A protein surface that mixes greasy side chains with charged ones poses an awkward chemical problem. A binder has to cover the nonpolar parts, yet any polar group it takes away from water needs a new partner. The site here was such a surface, mostly helical with a few strand and loop residues, on a DUF2066 domain-containing protein from unclassified Betaproteobacteria.

The target sequence: MTALRPSALRLNRWAWLLALLAFAALAEERTLDLGDGAPIRYEVLSPASPGSAADTARRMLALLADGNIDDAAALSNAPPRRRQVLRDYMDAVGEAEFRRVFAQYASPPNRLVAEVVIGERHLLVWDLADAGHRLAGQYFVLAGEGFLLDDAPSAERARLQRVLGAYRQGRIKP

The starting design, a three-helix minibinder of 63 residues: MSKEELKELIARLLLSGFPPEKFSSFIELIALYKSSGVPKDPKKIKELEKEVEKIEKEYFGEE

Predicted complex (target, then binder):
């Protein structure tokens, strides 16, 4: 029987607590002023401590590439509407084509280059290497301990759309 | 716009959380592209293409 290392176990608890504190301190506040209204205040999460929205994004894409509409829709904050539009699309193009189209987005080398936060809503900004390094956005909302795809209109979502536009125009950098 | 380009656009919008209730025009356009080599309602197709192009510009880039 291998003896436990009490000092290593205690050090692991303290290291875990310190990691949680460092994780919590990684947001940077910014302001976007487009000159046509009130400035938009937002936060950018550190690349070293991304939120779990990226995990939801990967799970949803894998489910779509597998044709699993029901489980993919459950990752939305409006599951019945999400399910219906996914069903309508699959019916329009067929299951094989549905799976093929989403599978191409599951391929590397797409890279998360920014996570932007306004309130409880997160924007993931992806660099699409297979699309000439164009930037694409995905919108999420914090729900309990995880993230859901944000299918509900809100002022925060609209402001995040403006921030994404600024990234794509080169007005701001990740 | 080609049918293939429209399918790709719909997939990107679905991944980006575009409001699900606004997809009916996109689905209708795919059906119109699919049903014939001769446009059944060319005015309707043109209207739908214009709407789809506006949404693509809004969500994915400027021309």
């Amino acid at each position: 029987m291998t003896a436990l290392r009490p000092s290593a176990l205690r050090l692991n608890r303290w290291a875990w607590l310190l990691a949680l504190l460092a994780f919590a301190a990684l947001a940077e506040e910014r302001t976007l002023d487009l000159g046509d209204g009130a400035p938009i205040r937002y936060e950018v999460l550190s690349p070293a401590s991304p939120g779990s929205a990226a995990d939801t994004a990967r799970r949803m894409l894998a489910l779509l590439a597998d044709g699993n509409i029901d489980d993919a829709a459950a990752l939305s904050n409006a599951p019945p509407r999400r399910r219906q539009v996914l069903r309508d699309y699959m019916d329009a193009v067929g299951e094989a084509e549905f799976r093929r189209v989403f599978a191409q987005y599951a391929s590397p080398p797409n890279r998360l280059v920014a996570e932007v936060v306004i309130g409880e809503r997160h924007l993931l900004v992806w660099d699409l290497a297979d699309a000439g390094h164009r930037l694409a956005g995905q919108y999420f909302v914090l729900a309990g301990e995880g993230f859901l795809l944000d299918d509900a209109p809100s002022a925060e979502r609209a402001r995040l759309q403006r921030v994404l536009g600024a990234y794509r125009q080169g007005r701001i950098k990740p | 716009m080609s049918k293939e380009e429209l399918k790709e656009l719909i997939a990107r919008l679905l991944l980006s959380g575009f409001p699900p209730e606004k997809f009916s025009s996109f689905i209708e356009l795919i059906a119109l592209y699919k049903s014939s080599g001769v446009p059944k309602d060319p005015k309707k197709i043109k209207e739908l293409e214009k709407e789809v192009e506006k949404i693509e510009k809004e969500y994915f880039g400027e021309e």

All structures and binding verdicts here came from computation, with nothing measured. A script chose the substitutions, and each mutant was built from, and compared with, the best design so far, the incumbent.

The Y59->K mutant's predicted affinity sank far below the incumbent's. Y59, in the binder's third helix, had hydrogen-bonded to target Q161 and, through its backbone, to R168. The mutant could not be placed reliably, but a positive lysine near that arginine seems a poor exchange for a broad, neutral ring.

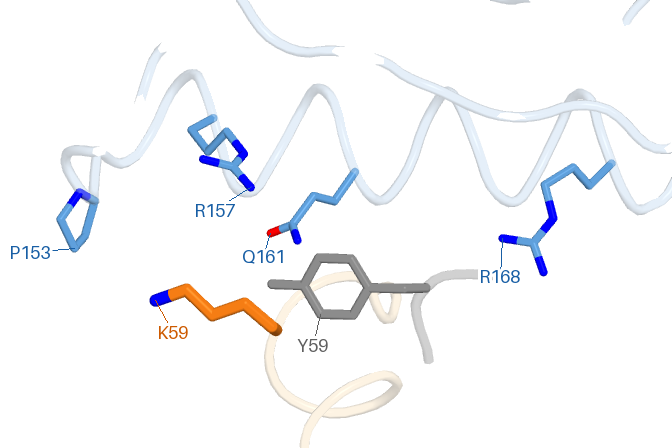
Y59->K laid onto the incumbent's pose near target Q161 and R168, with the old side chain gray, the new one orange and target residues blue. In every panel, a dashed line is a polar contact in that particular model; the text goes by what most predictions agree on, which may be fewer bonds.

I'd call G17->D a loser for predicted binding. This glycine, in the loop after the binder's first helix, had made a backbone hydrogen bond to target R157. No dependable pose emerged for aspartate. Glycine can adopt backbone angles that other residues find costly, and the loop may have needed that freedom.

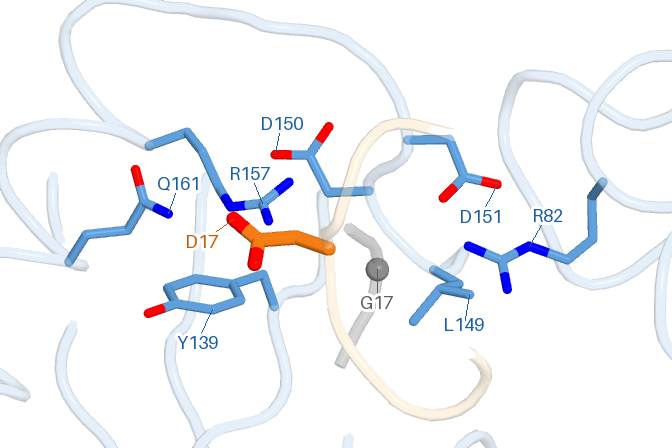
G17->D laid onto the incumbent's pose near target D151 and R157.

The L14->K mutant was predicted to be a far weaker binder. From the first helix, L14 had nestled against target V85, L86, Y89 and F102, while its backbone bonded to R82. The mutant's position was uncertain, but burying a charge among those nonpolar side chains would be expensive.

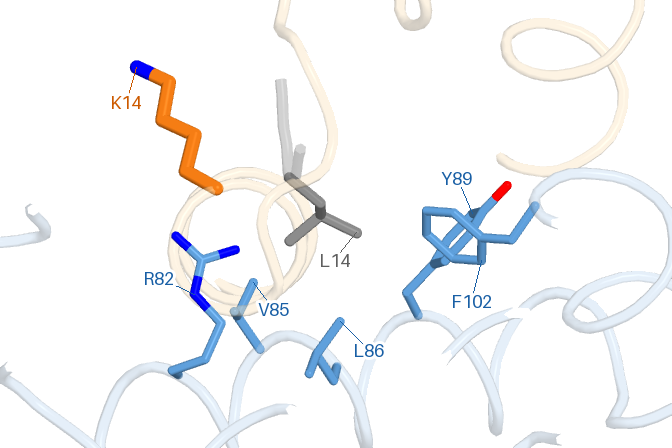
L14->K laid onto the incumbent's pose among target V85, L86, Y89 and F102.

For L15->Q, the computed call was worse. The binder's L15 had rested against target L61, F102 and Y105, with a backbone hydrogen bond to Q138. Glutamine gave no trustworthy model of the complex. It is about as large as leucine, but its amide probably suited these greasy neighbors poorly.

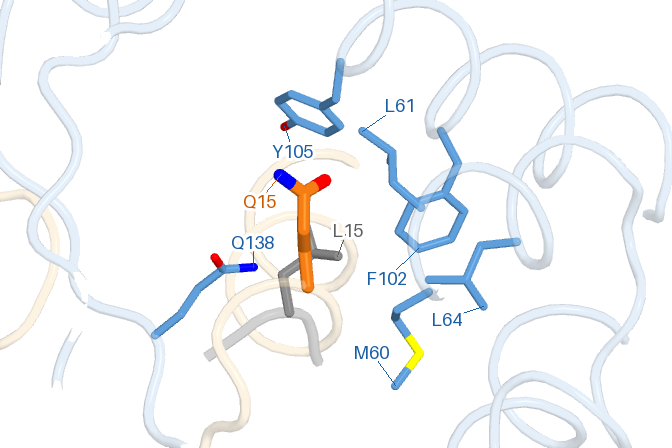
L15->Q with target L61, F102, Y105 and Q138.

With E8->P, predicted affinity fell below the incumbent's. The binder's E8 had hydrogen-bonded to target Q104, and the mutant had no clear docking position. Proline cannot make that side-chain bond and lacks the backbone NH a helix relies on, so it may also have distorted the first helix.

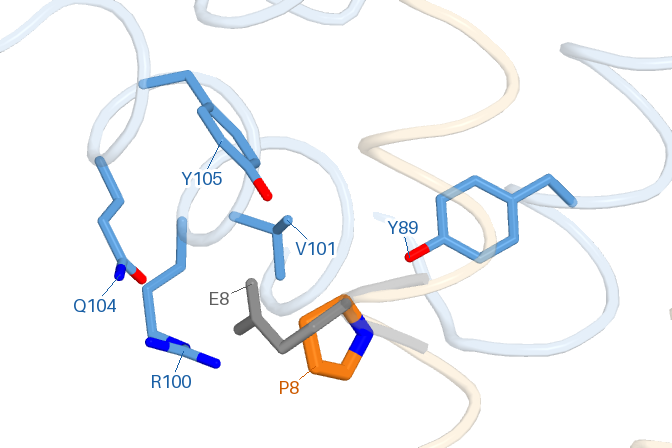
E8->P with target R100, Q104 and Y105.

L15->Q + G17->Q + F60->Y also came out a loser in the prediction, and its pose was unresolved. It repeated the polar replacement of L15, removed the loop glycine, and added a hydroxyl to F60, a third-helix residue that had only grazed target R168. L15->Q had already lost alone, so this said little about the other two.

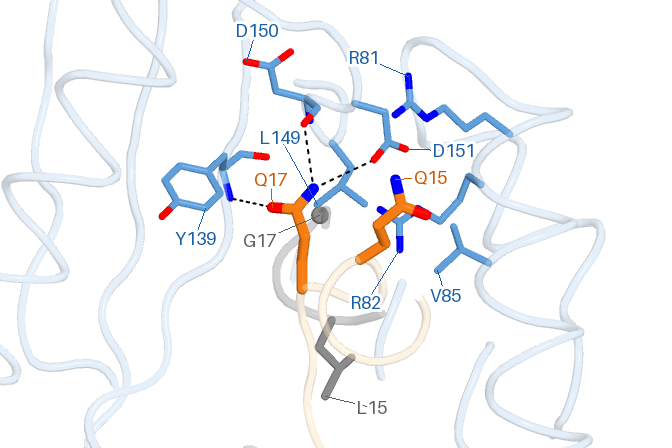
G17->Q and L15->Q with target R82, Y139, L149 and D151.

The K34->W mutant was expected to be the weaker binder. K34, in the binder's second helix, had donated a hydrogen bond to the backbone of target A92. Where the mutant sat remained unclear, though a rigid indole would plausibly struggle to reach a carbonyl the way a flexible lysine can.

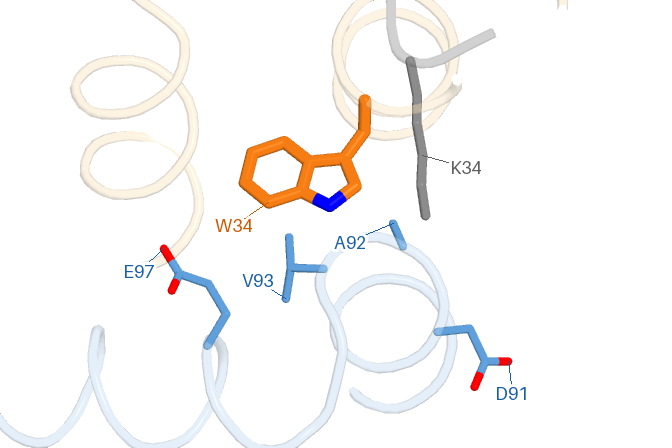
K34->W with target A92 and V93.

The predicted verdict on R12->S + L14->Y + Y59->W was worse. The binder's R12 had both leaned on and hydrogen-bonded to target Y105, and serine has much less reach. Tyrosine brought bulk and a hydroxyl to L14's nonpolar niche, while tryptophan removed the hydroxyl at 59. With three changes and no reliable pose, the blame could not be divided.

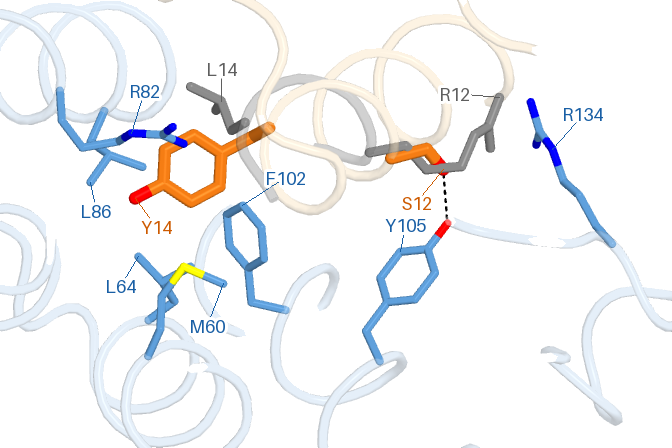
L14->Y and R12->S with target L86, F102 and Y105.

A11->N dropped predicted affinity far below the incumbent's. The binder's A11 had set its methyl group against target F102. The complex could not be modelled with confidence, but I suspect this first-helix position had little room and no partner for an amide.

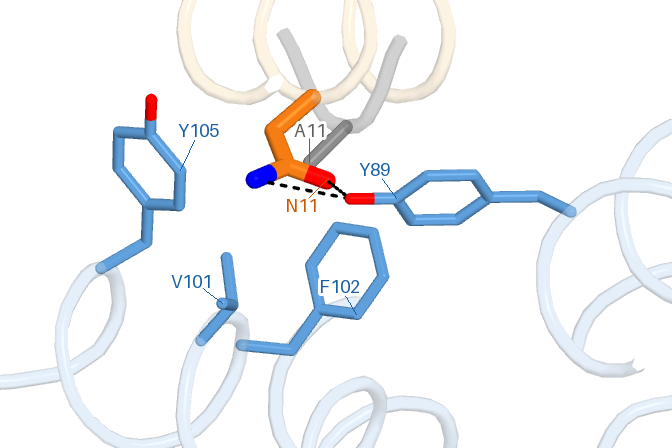
A11->N with target Y89, F102 and Y105.

I'd call L14->R + L15->K + I30->V a heavy loser for predicted binding. Both interface leucines became charged, and the second helix's I30, which had touched target Y89 and A92, became shorter. No convincing pose was found. The charges were the likelier culprits, given L14->K, though this mutant could not separate the effects.

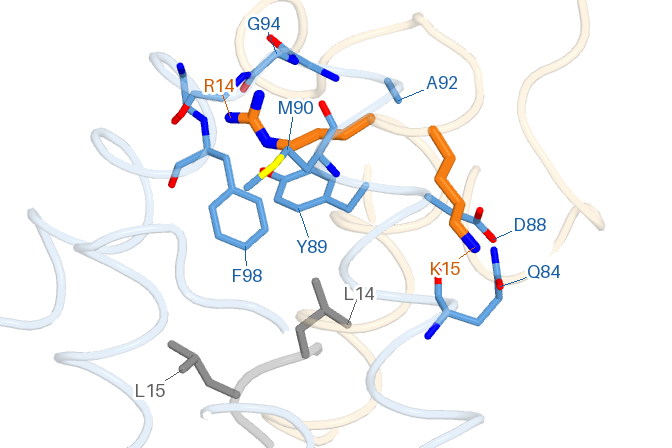
L14->R and L15->K laid onto the incumbent's pose, with target D88, Y89, A92 and V93.

The A31->R mutant was predicted to be a far stronger binder, and it became the incumbent. A31, in the binder's second helix, had made no lasting contact, whereas arginine reached target D88 and formed a salt bridge. Elsewhere, the binder's F60 settled against target R168, and I30 lost its contact with Y89. Giving an idle position a long side chain of complementary charge probably helped.

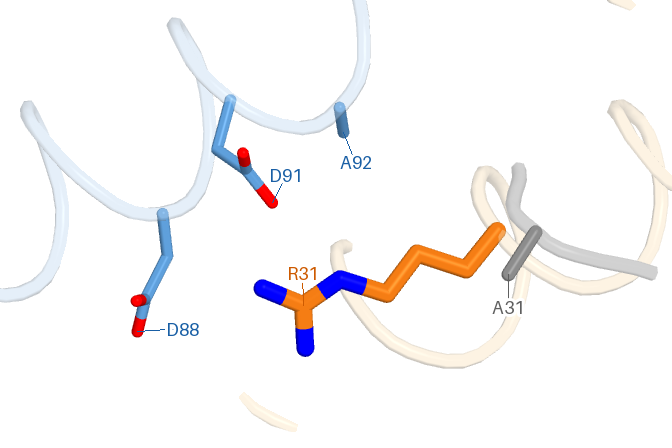
A31->R with target D88, D91 and A92.

For K7->I, the computed call was better, and it was carried forward alongside R31. In the first helix, K7 had lain against target V93 and formed a salt bridge with E97. Isoleucine gave up that bridge but kept the V93 contact and the backbone bond to Y89, perhaps making a better nonpolar match for valine.

The rest of the interface shifted too. The binder's I30 reached target V93, E8 paired with R100, and S16 bonded to the backbone of G137, while E8 and R12 lost hydrogen bonds to target Y105. The bridge from R31 to target D88 also vanished, so it may not have been arginine's whole contribution.

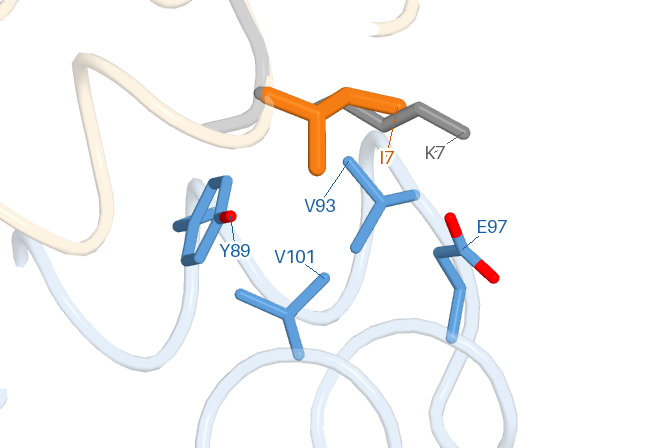
K7->I with target Y89, V93 and E97.

The P20->F mutant's predicted affinity slipped below that of the new incumbent. Near the start of the binder's second helix, proline and phenylalanine touched the same target residues: R81, R82, V85 and D151. The binder's Y59 even regained its backbone bond to target R168. The contacts did not explain the loss.

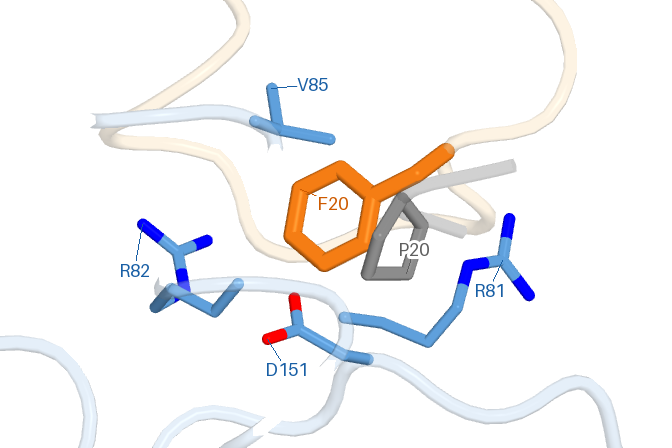
P20->F with target R81, R82, V85 and D151.

L15->F was a loser for predicted binding as well. The ring kept target L61 and the backbone bond to Q138, but lay against W126 and Q138 instead of F102 and Y105. The binder gained contacts from A11 to target V101, R12 to L128 and E56 to R134, while E8 and S16 lost their polar links. Leaving the aromatic pair may have cost more than the rearrangement returned.

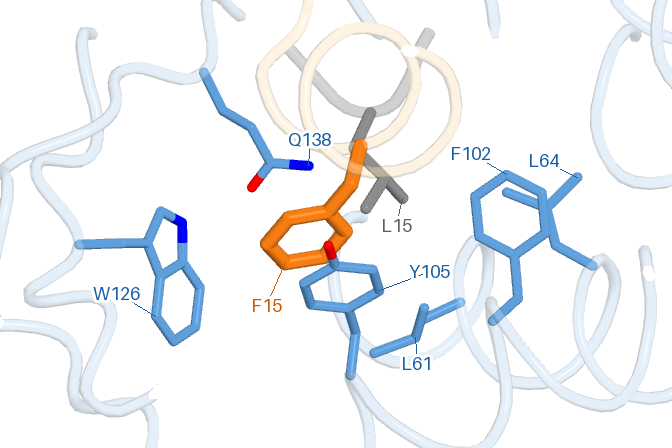
L15->F with target L61, F102, Y105, W126 and Q138.

The E63->D mutant was predicted to be neither stronger nor weaker, so the incumbent stayed. The binder's C-terminal residue only brushed target Q169 in either form, and shortening it while keeping its charge apparently mattered little.

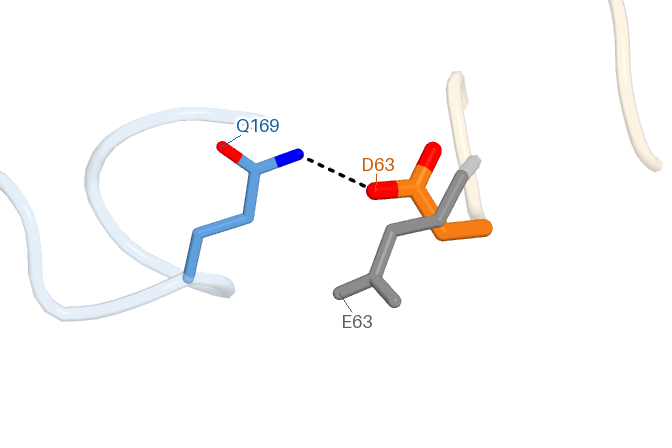
E63->D beside target Q169.

For L15->F + P20->F + E63->Q, the computed call was better, and all three were kept. This time the binder's F15 retained target L61, F102 and Y105 and added M60 and L64, though its bond to Q138 disappeared. F20 kept proline's neighbors, and Q63 lightly touched target R168 and Q169. The binder's R31 came to rest on target A92, and the backbones of E58 and F60 bonded to R168 and R134, respectively. Meanwhile, E8 lost target R100 and Q104, and L14 lost F102.

Each phenylalanine had lost alone, and E63->Q was never tested by itself, so the credit belongs to the combination. One reading is that the accompanying changes let F15 sit more fully in the nonpolar pocket.

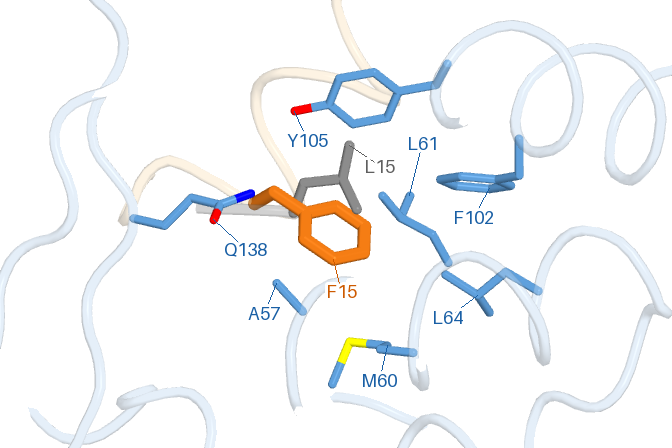
L15->F in the triple mutant, with target M60, L61, L64, F102 and Y105.

That mutant was the overall best. It carried K7->I + L15->F + P20->F + A31->R + E63->Q, had a confidently modelled interface, and was predicted to bind far better than the starting design.

Its sequence: MSKEELIELIARLLFSGFPFEKFSSFIELIRLYKSSGVPKDPKKIKELEKEVEKIEKEYFGEQ

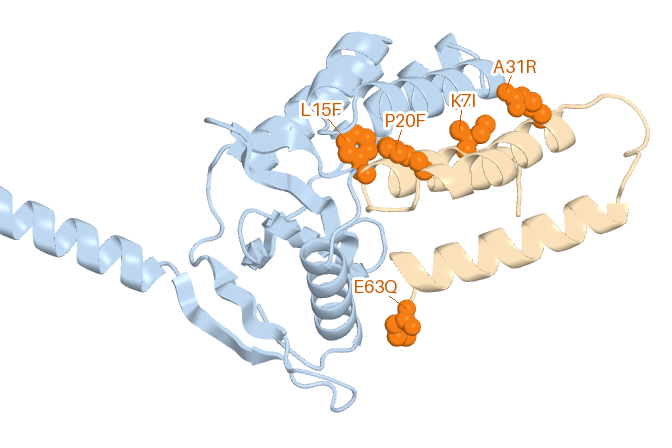
The final complex, with the target pale blue, the binder pale orange and side chains that differ from the start as orange spheres.

For this target, the predictions favor a nonpolar face on the binder's first helix: isoleucine at 7 against target V93, small alanine at 11 against F102, leucine at 14 against L86 and Y89, and a hydrophobic residue at 15 against L61, F102 and Y105. Phenylalanine at 15 and 20 was favored only when both came together with Q63. On the second helix, the binder's F23, I27 and I30 covered the target's stretch from V85 to V93.

Around that core, the predictions favor arginine at binder position 31 near target D88 and A92, lysine at 34 for the A92 backbone, glycine at 17 and tyrosine at 59. They argue against polar or charged side chains at 11, 14 and 15, proline at 8, tryptophan at 34 and lysine at 59.